User: The target is a helix-turn-helix domain-containing protein from Clostridium.

Target sequence: MEDYLLSVSDVAKRLDISRNQTYELINRGLIKTLKFKSLKVRNSEINRFLSEYEGKDLSDLDNIRNLDLI

Starting nanobody, numbered sequentially along the chain: QVQLAETGGGLVQPGGARTLSCAASESISGIYDLGWYRQAPGKPRELVAEITTDGETKYGDSLKGRFTISRDNAANTVNLQMNNLAPEDTALYYCNALRESDYGGTNYWGQGTQVTVSS

Here is the predicted structure of the unmutated complex.
């Protein structure tokens, strides 16, 4: 399993969300970062985030709930 | 800290058009990614459009190409052209500015302008 670093812009594109929304995830600590000259996110951290939140509704980060598929 | 002021909201008939404008209190050129978000009652705020400092755009998935974001760096404004409006577009529309730094990112928000599409 190969690990590598993504910029915040790379994370936004990978998650198919805006850069604003990406920073909301980071600022709440849902996605952990590293700081060199700028913020970076490990590929493995993205995979951990996706695994941990599979089946969750993330449309409201102040009220994360299980998806309620009727 | 930048202050944002939205204008252009109001009541519009189905199928109508409207342009929202957001004035920034300081220069936006090369500094801020800009965007529009909306929130209907009882729903979370959702992306309408984002335009980066480099002019790249991203739109919310449900807009079907009806909305266009543009920035005017000389006027310090970001605009949202909305066409073929429908009742589901009724929401409070917020202007957003993101200032990215090497330490993180800060989002700034306007007070919002209401767009109401009558049925």
């Amino acid at each position: 399993m190969e690990d590598y670093l993504l910029s915040v812009s790379d994370v936004a594109k990978r998650l198919d969300i805006s850069r604003n929304q990406t920073y909301e995830l980071i600022n709440r600590g849902l996605i952990k970062t590293l700081k060199f000259k700028s913020l970076k996110v490990r590929n493995s951290e993205i995979n951990r985030f996706l695994s941990e939140y599979e089946g969750k509704d993330l449309s409201d980060l102040d009220n994360i709930r299980n998806l309620d598929l009727i | 800290q930048v202050q944002l002021a939205e204008t252009g909201g109001g009541l519009v008939q189905p199928g109508g058009a409207r342009t929202l404008s957001c004035a920034a209190s300081e220069s936006i050129s090369g500094i801020y990614d800009l965007g529009w978000y909306r929130q209907a009652p009882g729903k979370p705020r959702e992306l309408v459009a984002e335009i980066t400092t480099d002019g790249e755009t991203k739109y919310g998935d449900s807009l079907k190409g009806r909305f266009t974001i543009s920035r005017d760096n000389a006027a310090n404004t970001v605009n949202l052209q909305m066409n073929n409006l429908a009742p589901e577009d009724t929401a409070l529309y917020y202007c957003n500015a993101l200032r990215e730094s090497d330490y993180g990112g800060t989002n700034y928000w306007g007070q919002g302008t209401q767009v109401t599409v009558s049925s």

Model: All structures and outcomes here are computed predictions, and none has been confirmed by experiment.

User: What are Lys58Gly and Gly104Ile together likely to do to binding?

Model: Likely diminish it greatly. Lys58, in CDR2, lies against the target's Asp16 and Ile17 and forms a salt bridge with Asp16, which glycine cannot do. Isoleucine adds bulk to CDR3 near the target's Tyr23 and Leu39. No reliable pose emerges, and either swap could be responsible.

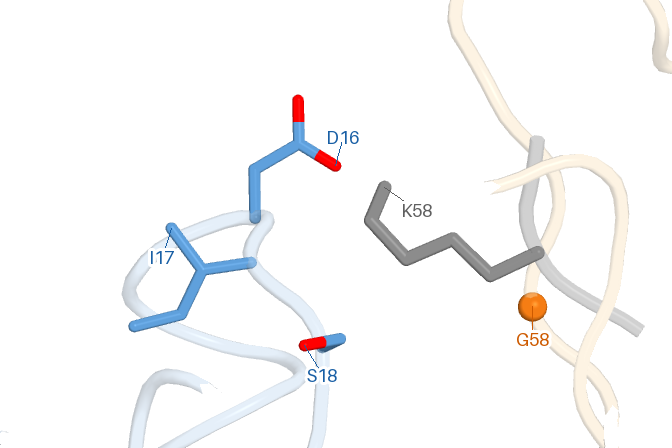
Lys58Gly beside the target's Asp16, Ile17 and Ser18, with the old side chain gray, the new orange and target residues blue. Here and below, any dashes link polar atoms that lie close in one sampled model; a bond that most other predictions lack is treated as absent in the text.

User: Would Asp33Pro make a stronger or weaker binder?

Model: Weaker, by prediction. Proline still touches the target's Arg19 but loses this CDR1 position's salt bridge to it. The binder's Glu50 pairs with Arg19 instead, apparently without making up the loss, and framework Pro44 leaves the target's Ser59 and Asp60.

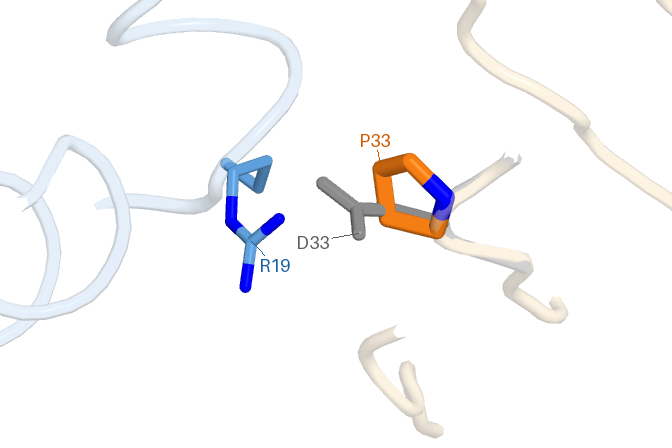
Asp33Pro near the target's Arg19, with the old binder laid onto the new pose.

User: Does Asn96Pro reduce affinity?

Model: Yes, predicted affinity falls. Asn96, at the base of CDR3, hydrogen-bonds to the target's Asn20. Proline has no polar side chain and only grazes that residue, and it may also strain the backbone.

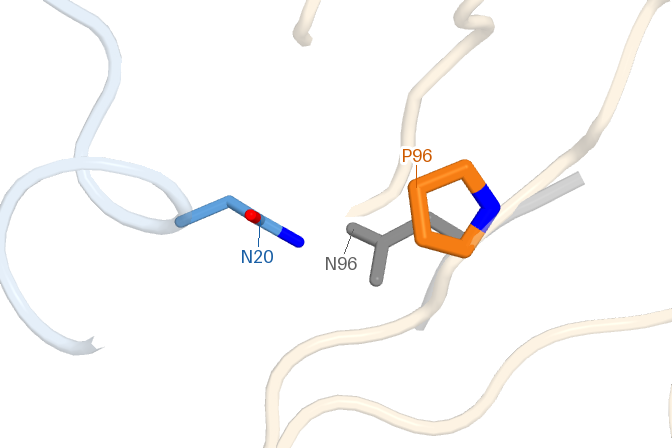
Asn96Pro beside the target's Asn20.

User: Is Glu100Asp predicted to be the better binder?

Model: No, predicted far worse, with no dependable pose. Glu100, in CDR3, forms a salt bridge with the target's Arg19 and both hydrogen-bonds to and rests against Tyr23. Aspartate keeps the charge but is one carbon shorter, so reach probably matters.

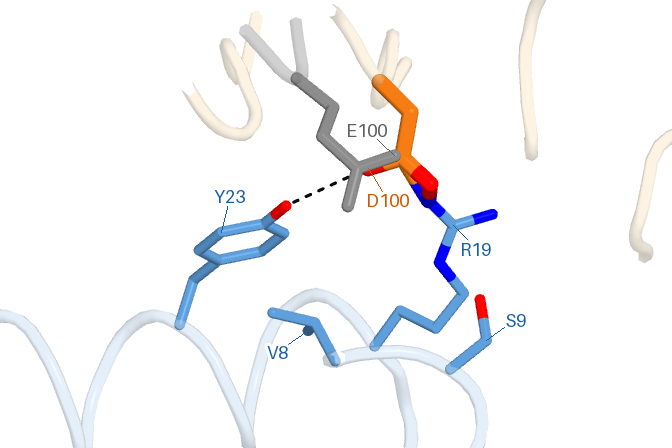
Glu100Asp with the target's Val8, Ser9, Arg19 and Tyr23.

User: Do Thr52Gly and Gly104Glu together enhance affinity?

Model: No, predicted affinity is greatly diminished, and the model cannot settle on a complex. Thr52, in CDR2, only brushes the target's Arg19, as Gly104 does Tyr23 and Leu39. Such light contacts don't explain the loss, though altered loop shapes might.

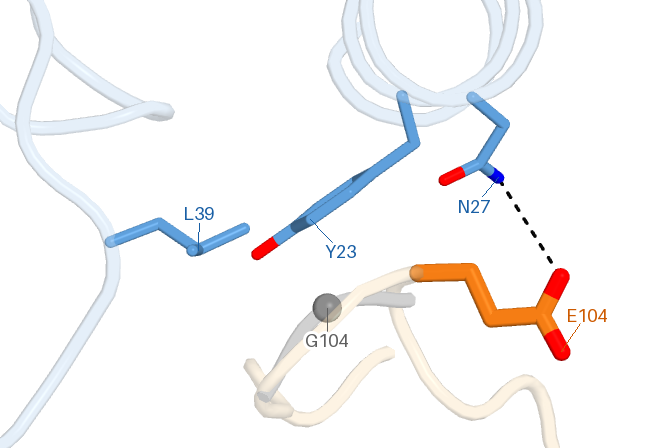
Gly104Glu near the target's Tyr23, Asn27 and Leu39.

User: What's Asp102Glu likely to do to binding?

Model: Likely enhance it. Asp102, in CDR3, skims the target's loop from Lys35 to Leu39, while glutamate settles against Lys35, plausibly through its extra length. The binder's Asn107 also gains a hydrogen bond to the target's Asn20 backbone. This becomes the working design.

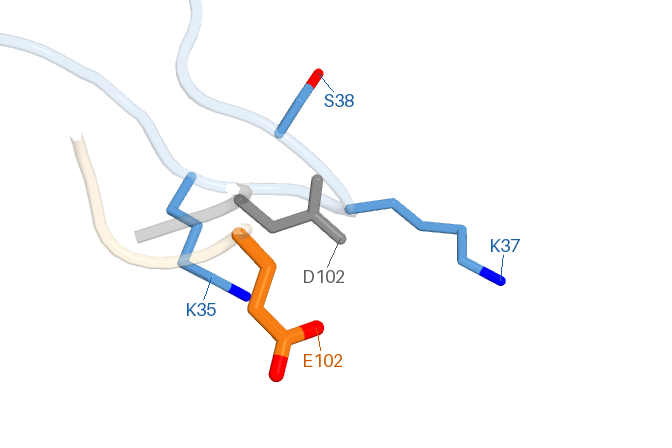
Asp102Glu beside the target's Lys35, Lys37 and Ser38.

User: With Lys58Tyr and Glu102Gln added, is the result stronger or weaker?

Model: Stronger, in the model, and both swaps carry forward. Tyr58 gives up the salt bridge but hydrogen-bonds to the target's Asp16 backbone and covers Asp16, Ile17 and Ser18. Gln102 makes little contact, while the binder's Glu100 gains a salt bridge to the target's Lys35. Framework Tyr37 loses its bonds to the target's Ser18 and Asn20. This design alone cannot apportion the credit.

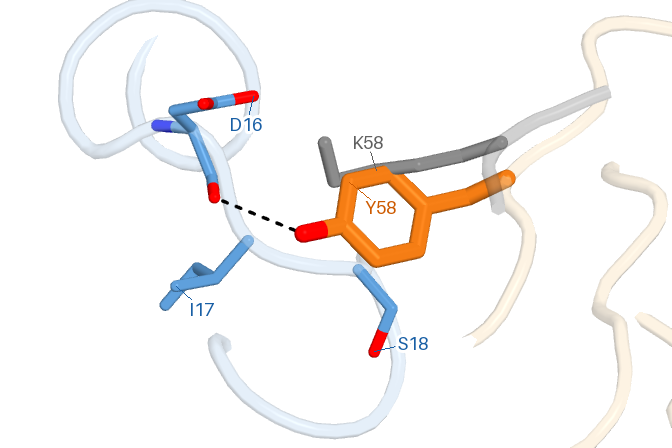
Lys58Tyr against the target's Asp16, Ile17 and Ser18.

User: Does going back with Gln102Glu reduce affinity?

Model: Yes, the predicted drop is large. Both residues only skim the target here, but Glu100 loses its salt bridge to the target's Lys35. Perhaps a second nearby negative charge disturbs Glu100. Alongside Tyr58, neutral glutamine is favored.

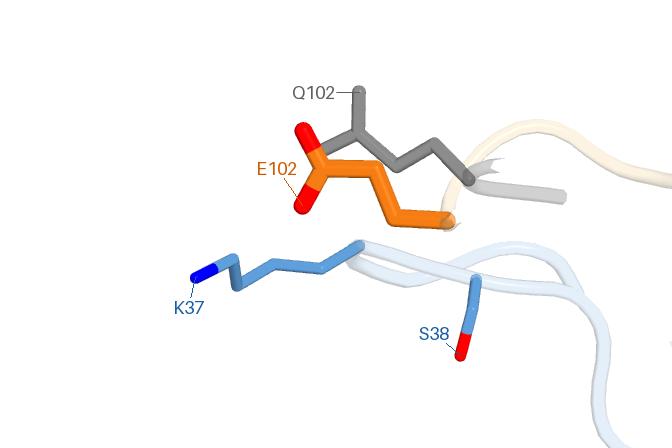
Gln102Glu near the target's Lys37 and Ser38, with the old binder laid onto the new pose.

User: Is the design with Thr53Trp and Gly105Asp predicted to be better?

Model: No, predicted far worse, with its placement uncertain. Thr53, in CDR2, hardly meets the target's Arg19, while the backbone of Gly105, in CDR3, hydrogen-bonds to the target's Asn27. Tryptophan's bulk or a side chain at 105 could each disrupt the fit.

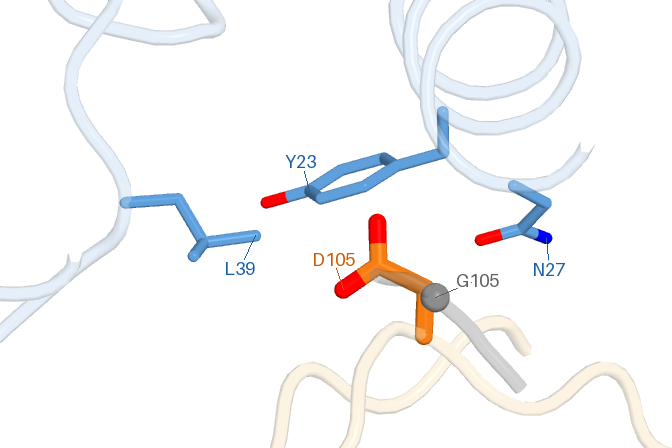
Gly105Asp near the target's Tyr23, Asn27 and Leu39, with the variant laid onto the earlier design's pose.

User: Does Tyr58Lys enhance affinity over the working design?

Model: No, predicted affinity is greatly diminished. Lysine restores the salt bridge to the target's Asp16 and keeps the backbone bond, but loses contact with Ser18. The binder's Glu100 also parts from the target's Lys35 and Ser38. In this setting, tyrosine's broad ring may hold the whole binder in a better position.

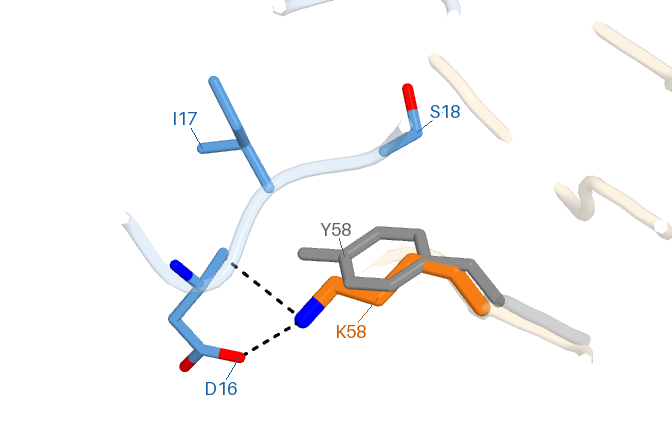
Tyr58Lys beside the target's Asp16, Ile17 and Ser18.

User: What are Leu98Asn and Glu100Met likely to do to binding?

Model: Likely diminish it severely, leaving no trustworthy pose. Leu98, in CDR3, rests on the target's Asn20 and Tyr23, and asparagine offers less nonpolar surface. Methionine cannot reproduce Glu100's bonds to the target's Tyr23, Lys35 and Leu39 backbone. Either change could do the damage.

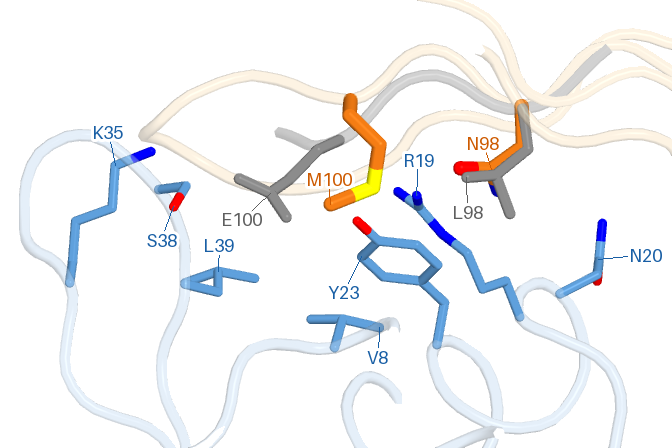
Glu100Met and Leu98Asn near the target's Arg19, Asn20, Tyr23, Lys35 and Leu39, with the variant laid onto the earlier design's pose.

User: Would Asn96Asp with Gly105Asn be stronger or weaker?

Model: Much weaker, by prediction, and no clear arrangement emerges. Aspartate puts a charge where Asn96 hydrogen-bonds to the target's Asn20. Asparagine adds a side chain where Gly105's backbone meets the target's Asn27. Their effects cannot be separated.

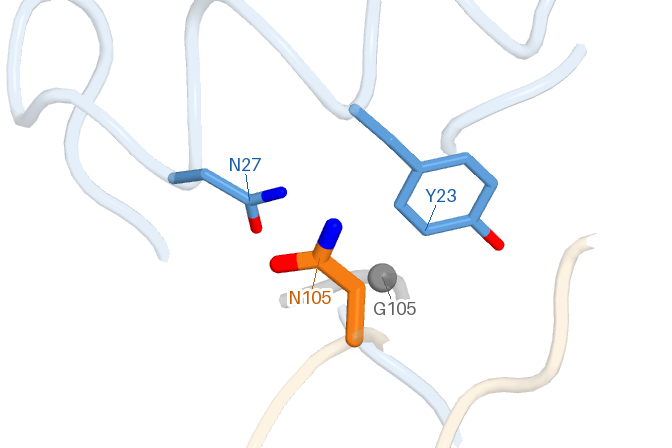
Gly105Asn near the target's Tyr23 and Asn27, with the variant laid onto the earlier design's pose.

User: Do Leu98Phe and Gly104Ser reduce affinity?

Model: Yes, predicted affinity falls sharply. Phe98 keeps leucine's contacts with the target's Asn20 and Tyr23 and adds Arg19, while Ser104 just brushes Tyr23. But the binder shifts, and its Glu50 loses contacts with the target's Ser18 and Arg19. The larger ring may push it aside, or serine may reshape CDR3.

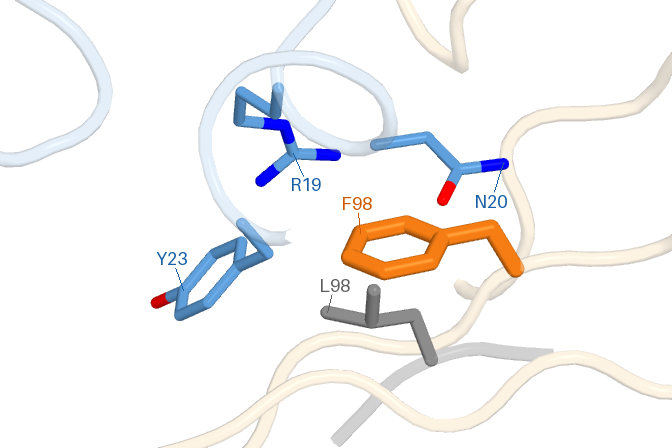
Leu98Phe against the target's Arg19, Asn20 and Tyr23.

User: Is Tyr58Lys combined with Asn107Ser predicted to be better?

Model: Yes, predicted better, and this becomes the working design. Lys58 pairs with the target's Asp16, and Ser107, in CDR3, keeps a hydrogen bond to the target's Asn20. The binder's Tyr37 regains its bonds to Ser18 and Asn20, although Asn96 loses its bond to Asn20 and Glu100 its bridge to Lys35. Since Tyr58Lys alone fares far worse, serine makes the difference, perhaps because its smaller side chain lets the binder seat better around Asn20.

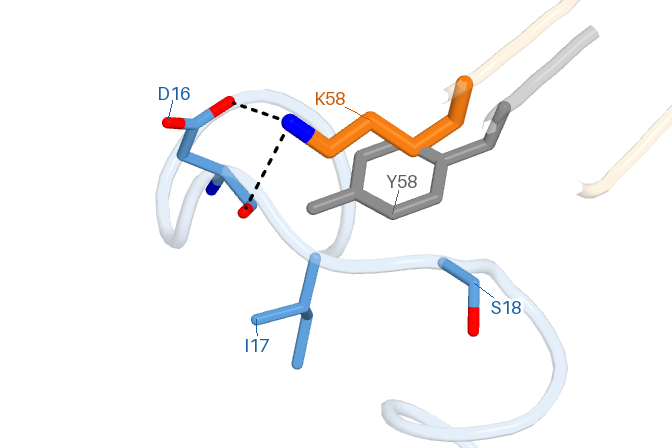
Tyr58Lys with the target's Asp16, Ile17 and Ser18.

User: Do Lys58Ser and Tyr103Glu together enhance affinity?

Model: No, predicted affinity is much diminished, and the pose is unresolved. Serine lacks the length and charge for Lys58's salt bridge to the target's Asp16. Tyr103 scarcely touches the target's Asn27, but glutamate adds charge to CDR3, so neither swap can be cleared.

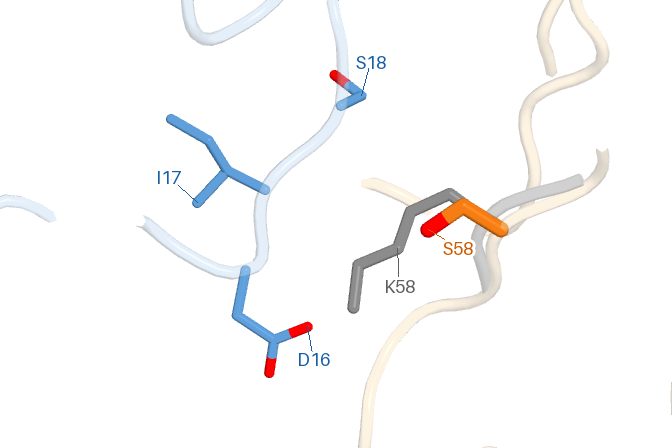
Lys58Ser near the target's Asp16, Ile17 and Ser18, with the variant laid onto the earlier design's pose.

User: What's Gly105Gln likely to do to binding?

Model: Likely diminish it greatly, with no convincing complex. Gly105 bonds to the target's Asn27 through its backbone, and this single swap suggests that the spot needs glycine's small size or flexibility. That also fits the earlier designs with aspartate and asparagine here.

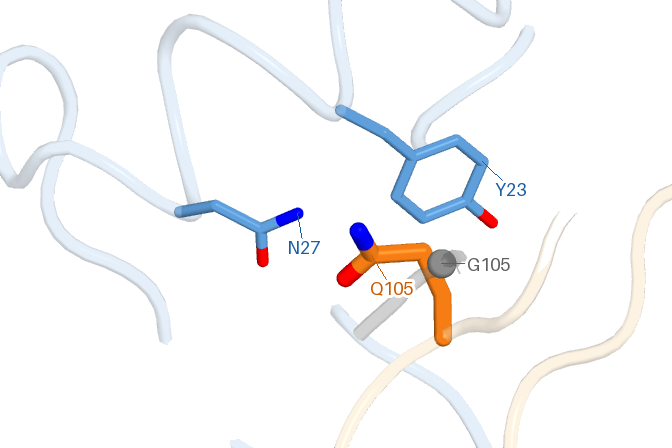
Gly105Gln near the target's Tyr23 and Asn27.

User: Which design is best overall, and what does this target want?

Model: The best carries Asp102Gln and Asn107Ser relative to the start, with position 58 back at lysine. It is predicted to bind far better than the starting design, in a confidently modelled pose.

Final sequence: QVQLAETGGGLVQPGGARTLSCAASESISGIYDLGWYRQAPGKPRELVAEITTDGETKYGDSLKGRFTISRDNAANTVNLQMNNLAPEDTALYYCNALRESQYGGTSYWGQGTQVTVSS

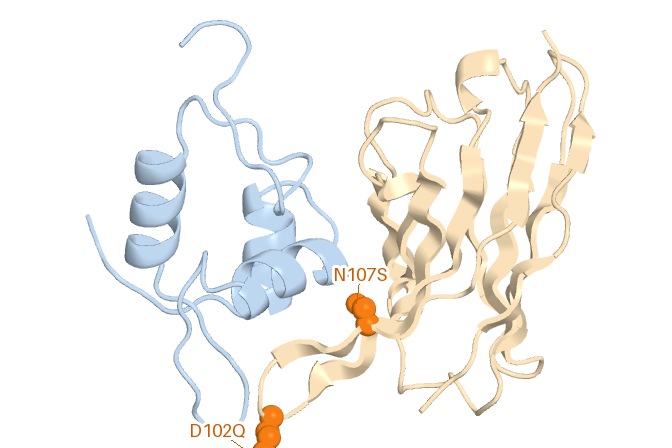
The whole final complex, with the target pale blue, the binder pale orange and side chains that differ from the start as orange spheres.

The predictions favor acidic Asp33 and full-length Glu100 around the target's Arg19, with Leu98 and Glu100 against its Tyr23. The binder's Tyr37 and Glu50 hold the target's Ser18 to Asn20 stretch, and small, polar Ser107 also bonds to Asn20. Neutral Gln102 hydrogen-bonds to the target's Lys35. Position 58 favors a large side chain on the target's Asp16 and Ile17, either tyrosine with Asn107 or, better, lysine with Ser107.

The predictions argue against proline at 33 or 96, shortening Glu100 and replacing Gly105. Small residues at 58, changes to Leu98 and side chains at 104 also look risky, though each appears only alongside another swap.